Side-chain swaps in a minibinder against an HTH marR-type domain-containing protein

The target, an HTH marR-type domain-containing protein: MDEKQHFFHIVSQTSRKFTKKFNERVSPTGLFSAQWAVIFRINQTGSCTQTELCQYLNVESPTMTRTLTRMETMGWIIRTEGKDRREKLISLSDTALKMIPLWQEEVDSFEEKTLEGIKEEDLHEAFQLLQQIIKNLDH

The starting minibinder, 67 residues long: SVREAAEEFREKLQALAERGGTKEEALQLAEEFEQAAFELAGEGHPEAERLLDEAEEEFTEFVKARQ

The two are predicted to dock like this:
Amino acid sequence: MDEKQHFFHIVSQTSRKFTKKFNERVSPTGLFSAQWAVIFRINQTGSCTQTELCQYLNVESPTMTRTLTRMETMGWIIRTEGKDRREKLISLSDTALKMIPLWQEEVDSFEEKTLEGIKEEDLHEAFQLLQQIIKNLDH
Amino acid sequence: SVREAAEEFREKLQALAERGGTKEEALQLAEEFEQAAFELAGEGHPEAERLLDEAEEEFTEFVKARQ
């Protein structure tokens, strides 16, 4: 297996393993990886459309629709009409806002353990390389 | 197969309902089925998408019944 093929194999395994371990470690708080990604993004922006979430998270529209429907059913998000009648705006409910400190603490602990032994400069370089790969895949 | 995974989800959800399980437990079942469906068929497969939509409806009904 050449180095390039091996590299992308490891990237795929890393993503699958991260999701599995995240869900095992954090789900006692009621949170799963897919929901956290959405919550984290909305918390940064205040509100988002589904299209913005799909683009930011690189998730297909049907999958995002199901994720958001589950979160709405759990009482974590609220949908409101956008001013232009385009897409509804999605924001966090008071319930989700109250839970964020607990969720953030568990996520921080998981991520610190996951990144143990990795220098910040190496993490930064890896981030830049992965973003370039994502950009190249858009050609 | 995705059909087998969907049947497993439905059976587990029904058992959960019978023993008075929580919406958090139901969420776990729904997330696990979605992940299994993606691994078995990939996103966009018509049968898998239909089964995922049906599971979403069943999850929603489970939660509503336990308001």

The site was mostly helical. The target presented two arginines, R66 and R70, with F32, M74 and W76 forming a nonpolar patch to one side and E60, P62 and T63 lying to the other. The binder laid helices 2 and 3 across this surface, and the loop between them reached target E60 and T63. All structures and outcomes here were computed, not measured. Each round was built on the best design so far, called the reference, and compared with it.

1. The E34→K/E49→D/L52→Q variant was predicted to bind far less tightly than the reference. Binder E34 on helix 2 had formed salt bridges with target R66 and R70, while on helix 3, E49 had paired with the same R66 and L52 had rested against it. The variant could not be placed reliably on the target. A lysine facing two arginines was an obvious suspect, but with three swaps made together, none could be blamed alone.

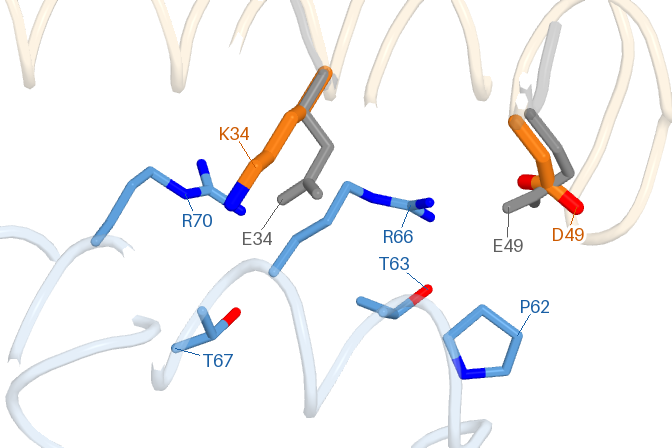
E49→D and E34→K overlaid on the reference pose near target T63, R66 and R70, with old side chains in gray, new ones in orange and target residues in blue. In every panel, a dashed line is a polar contact in that particular model; the text counts only contacts that most of the models share.

2. Against the reference, V63→Q came out far weaker in predicted binding. Binder V63, near the end of helix 3, had sat against target T73, and the glutamine version had no dependable binding mode. A compact nonpolar group probably suited the threonine's methyl better than a long, polar amide did.

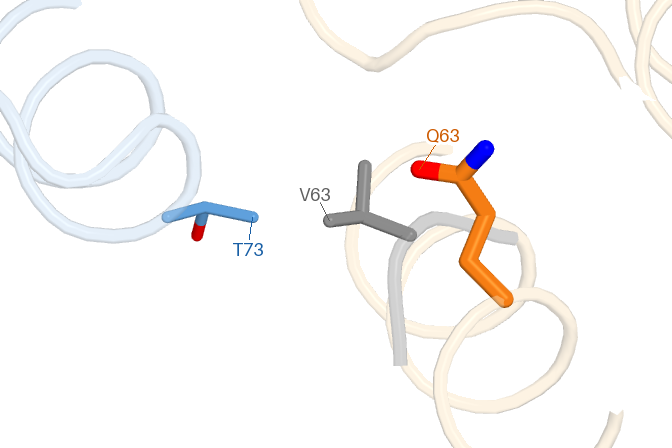
V63→Q overlaid on the reference pose, beside target T73.

3. With Q28→M/E49→N/R66→Q in place on the binder, predicted binding stayed about level. M28 lay against target F32, as the glutamine had. N49 traded a salt bridge to target R66 for a hydrogen bond and also touched target P62, while binder E43 gained a hydrogen bond to the backbone of target E60. The binder's own residue 66 made no lasting contact in either form. Small gains and losses may have cancelled, and the swaps were not kept.

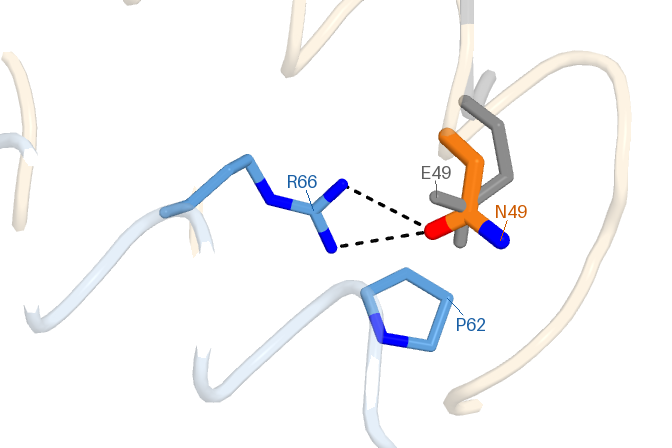
E49→N with target P62 and R66.

4. Following E24→K, the modelled complex showed essentially unchanged binding. On binder helix 2, the glutamate had leaned on target M74, whereas the lysine met target G30. Neither formed a salt bridge with the target, which may be why reversing the charge mattered so little. The reference kept E24.

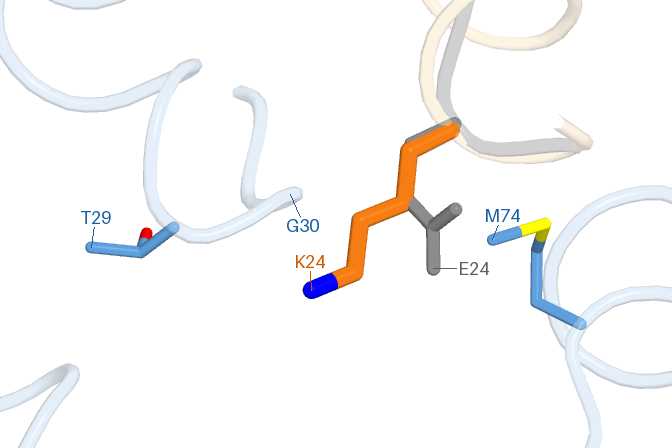
E24→K with target T29, G30 and M74.

5. The computed interface for K23→H was far worse than that of the reference. Binder K23 had also lain against target M74, but here the swap left no trustworthy arrangement of the two chains. Lysine's flexible hydrocarbon stem can settle along a methionine, and a shorter, rigid imidazole presumably could not do the same.

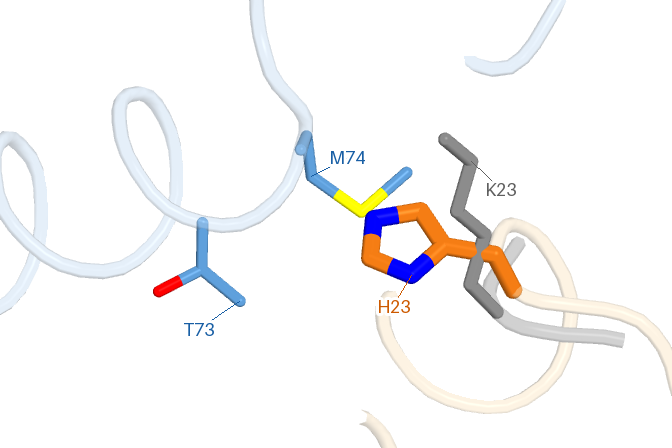
K23→H overlaid on the reference pose, near target T73 and M74.

6. Put simply, L52→Y was expected to make the binder stick far less tightly. Binder L52 had nestled against target R66, and no convincing complex emerged with tyrosine. Aromatic rings often stack well on arginine, so the trouble was perhaps one of space, with several binder carboxylates already gathered around that side chain.

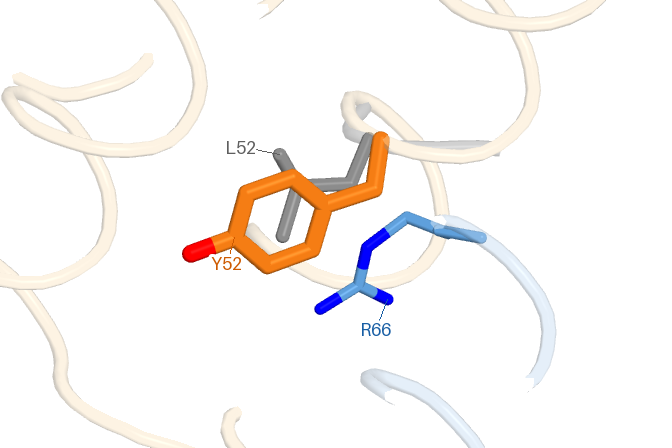
L52→Y beside target R66.

7. The E31→K variant bound far less tightly than the reference in the prediction. From helix 2, binder E31 had touched target F32, hydrogen-bonded to target Q35 and formed a salt bridge with target R70. The variant's position on the target was uncertain, but lysine could neither accept a hydrogen bond nor pair with an arginine, which it would probably repel.

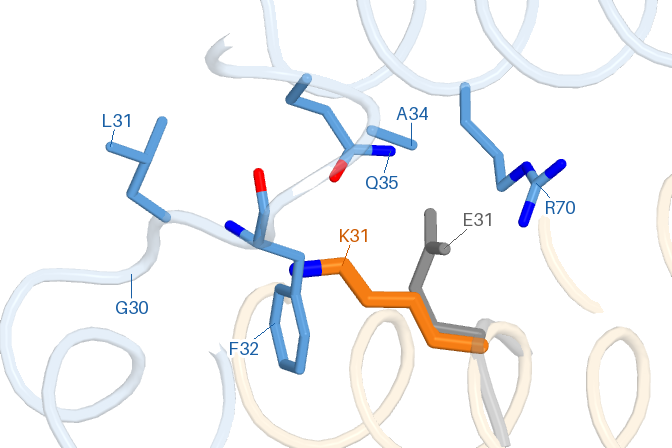
E31→K overlaid on the reference pose, among target F32, Q35 and R70.

8. Compared with the reference, A30→V gave stronger predicted binding. The alanine on binder helix 2 had only grazed target R70, and valine made proper contact with it. The extra methyl groups seem to have filled spare room beside the arginine. This variant became the reference.

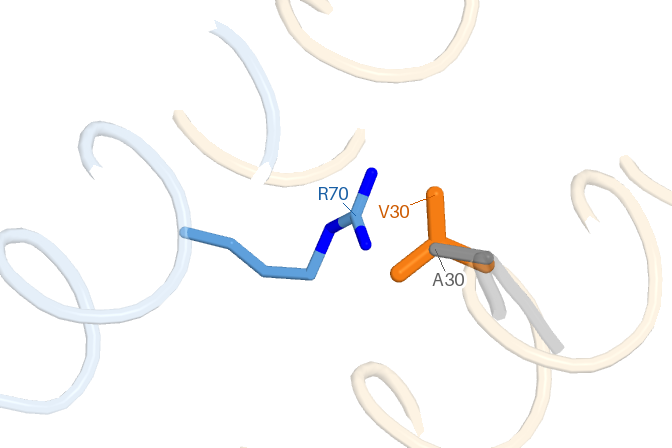
A30→V beside target R70.

9. With E56→Y in place, computed binding fell sharply. Binder E56 on helix 3 had lain against target R66 and R70, holding the latter through both a salt bridge and a hydrogen bond to its backbone. The tyrosine variant found no well-defined seat. Lost charge, added bulk or both could have been responsible.

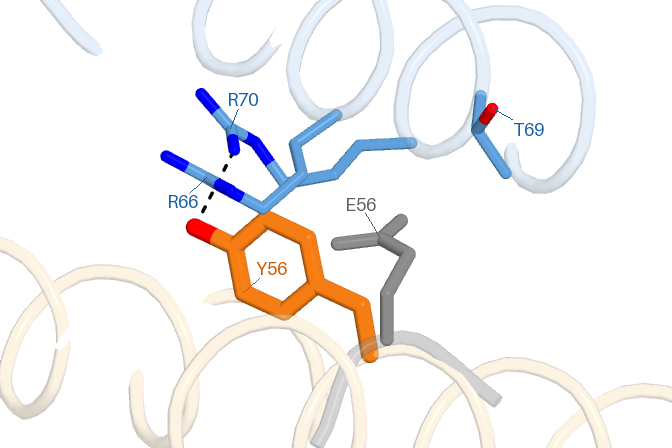
E56→Y with target R66, T69 and R70.

10. After L27→F, the complex showed much the same predicted binding. Binder L27 already sat among target F32, R70, M74 and W76. Phenylalanine kept those neighbours and reached target Q35, while the binder's own Q35 gained a hydrogen bond to target N23. The patch apparently had room for a ring, but the added contacts brought no clear benefit, and leucine stayed.

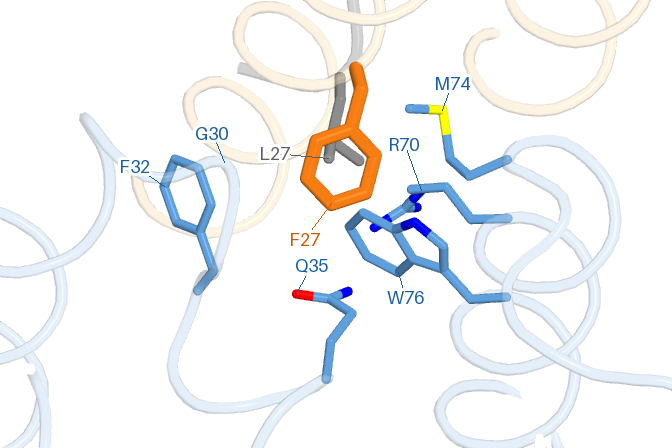
L27→F among target F32, Q35, R70, M74 and W76.

11. For E56→K, the predicted interface was far poorer than the reference's. The swap removed the carboxylate that had held target R70, and the binder could no longer be positioned with confidence. Repulsion may have contributed, but since neutral tyrosine had also fared badly, loss of the acid was the simplest common explanation.

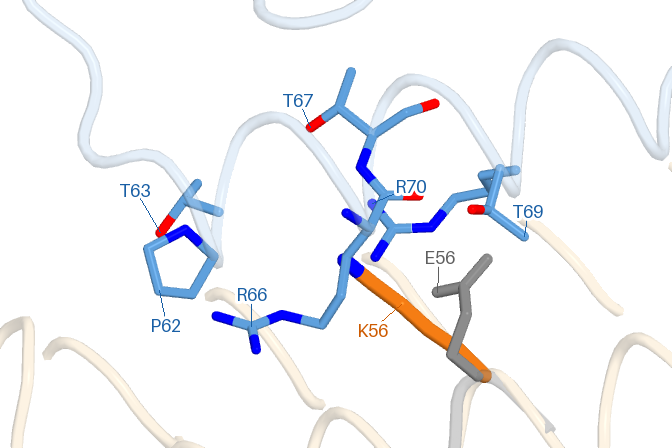
E56→K overlaid on the reference pose, near target R66, T69 and R70.

12. In plain terms, Q28→M/V30→I/E49→D made the modelled binder stick more tightly. Binder M28 and I30 kept their predecessors' contacts with target F32 and R70, respectively. D49 retained the salt bridge to target R66 and added a hydrogen bond to it from its own backbone. Elsewhere, binder E43 gained a hydrogen bond to the backbone of target E60 and closed up against target T63, while binder E31 lost its packing against R70. No single swap could take the credit, and all three were carried forward.

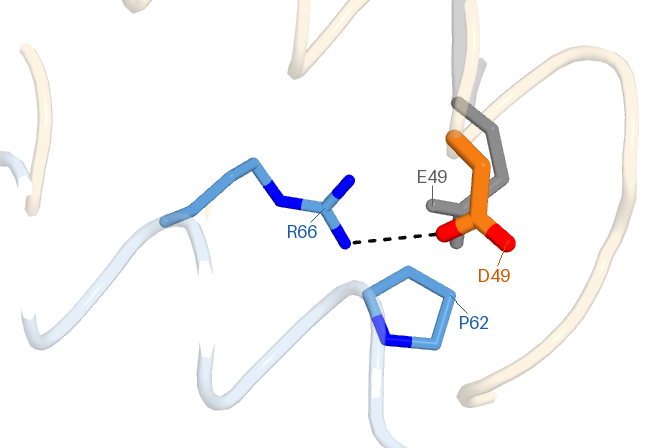
E49→D with target P62 and R66.

13. The V63→E variant was computed to bind far more loosely than the reference. With the valine that had met target T73 gone, there was again no reliable complex. Glutamate and glutamine have nearly the same shape, so their shared result pointed to length, polarity or lost branching more than to charge.

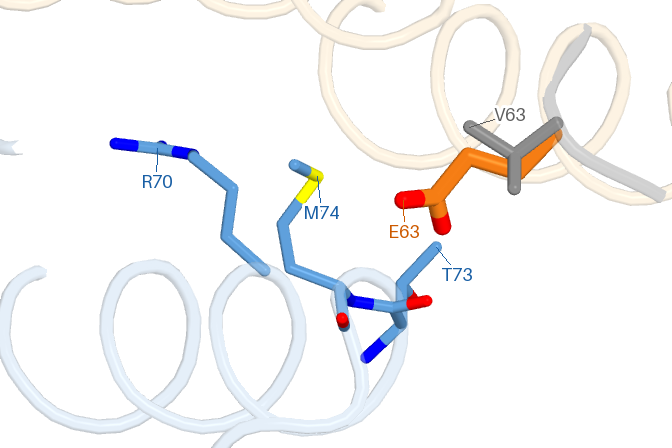
V63→E overlaid on the reference pose, near target R70, T73 and M74.

14. Set against the reference, D53→E was weaker in predicted binding. Binder D53 on helix 3 had formed a salt bridge with target R66, but glutamate scarcely brushed that arginine, and the backbone hydrogen bond from binder D49 also disappeared. The charge was the same, so the extra methylene probably carried the carboxylate out of position. D53 was retained.

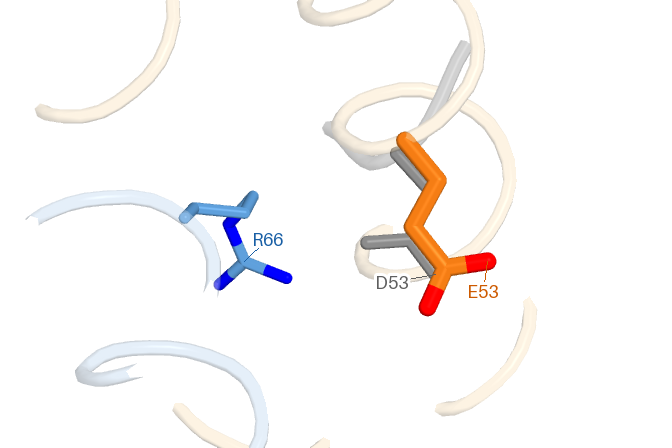
D53→E beside target R66.

15. With L52→Y placed in the updated reference, predicted binding dropped steeply. Binder leucine had still been resting on target R66, and tyrosine again left the docking unresolved. The intervening swaps, including the one a helical turn away at binder position 49, had evidently not made the ring acceptable.

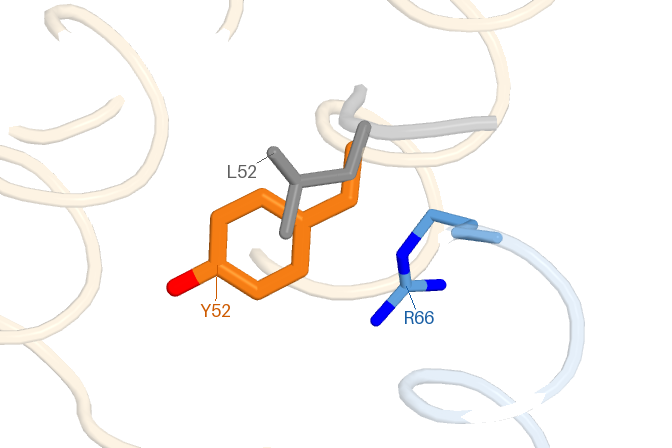
L52→Y with target R66.

16. Following E43→L, the modelled complex showed impaired binding. From the binder's loop, E43 had lain against target E60 and T63, hydrogen-bonding to T63 and to the backbone of E60. Leucine made no persistent contact with the target, presumably because its side chain could accept neither bond. The glutamate stayed.

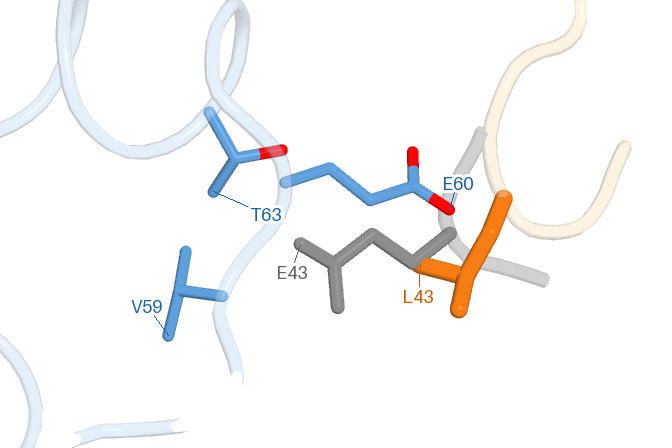
E43→L with target V59, E60 and T63.

17. The predicted interface for T60→V was better than that of the reference. On binder helix 3, threonine and valine alike only skimmed target T69 and T73, and binder D49 lost its backbone hydrogen bond to target R66. The contacts therefore did not explain the gain, although replacing a hydroxyl with a methyl might have made this spot easier to shield from water. The swap was kept.

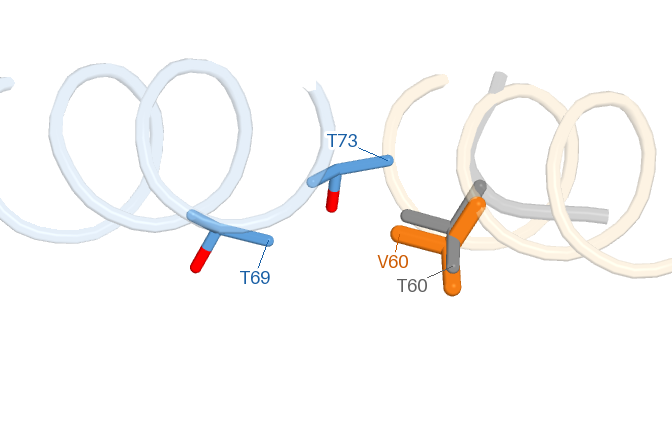
T60→V with target T69 and T73.

The best design overall came from round 17. It carried Q28→M/A30→I/E49→D/T60→V relative to the start and was predicted to bind far better, with a confidently modelled interface.

Its sequence: SVREAAEEFREKLQALAERGGTKEEALMLIEEFEQAAFELAGEGHPEADRLLDEAEEEFVEFVKARQ

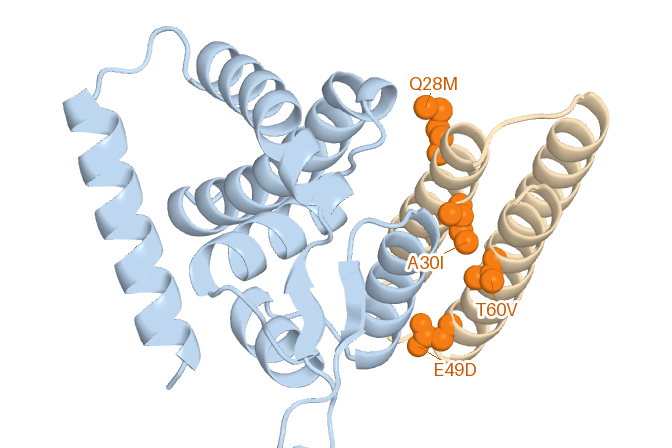
The whole final complex, with the target in pale blue, the binder in pale orange and the side chains that differ from the start as orange spheres.

Above all, the predictions favored a binder that surrounded target R66 and R70 with well-placed acids. Binder E31, E34 and E56 paired with R70, and E34, D49 and D53 paired with R66. Reach seemed to matter as well as charge, since position 53 preferred aspartate to glutamate. Farther out, binder E43 supplied hydrogen bonds to target E60 and T63, and binder E39 formed a salt bridge with target K20, though no swap tested its worth.

Around those charges, the models favored closely fitting nonpolar side chains on the binder: valine or isoleucine at 30 against target R70, leucine at 52 against target R66, and valines at 60 and 63 near target T73. Binder position 27 took leucine or phenylalanine at the nonpolar patch, and position 24 tolerated either charge. The changes to avoid in the binder, by these predictions, were lysine at 31 or 56, tyrosine at 52 or 56, histidine in place of K23, leucine in place of E43, and a long polar side chain at 63.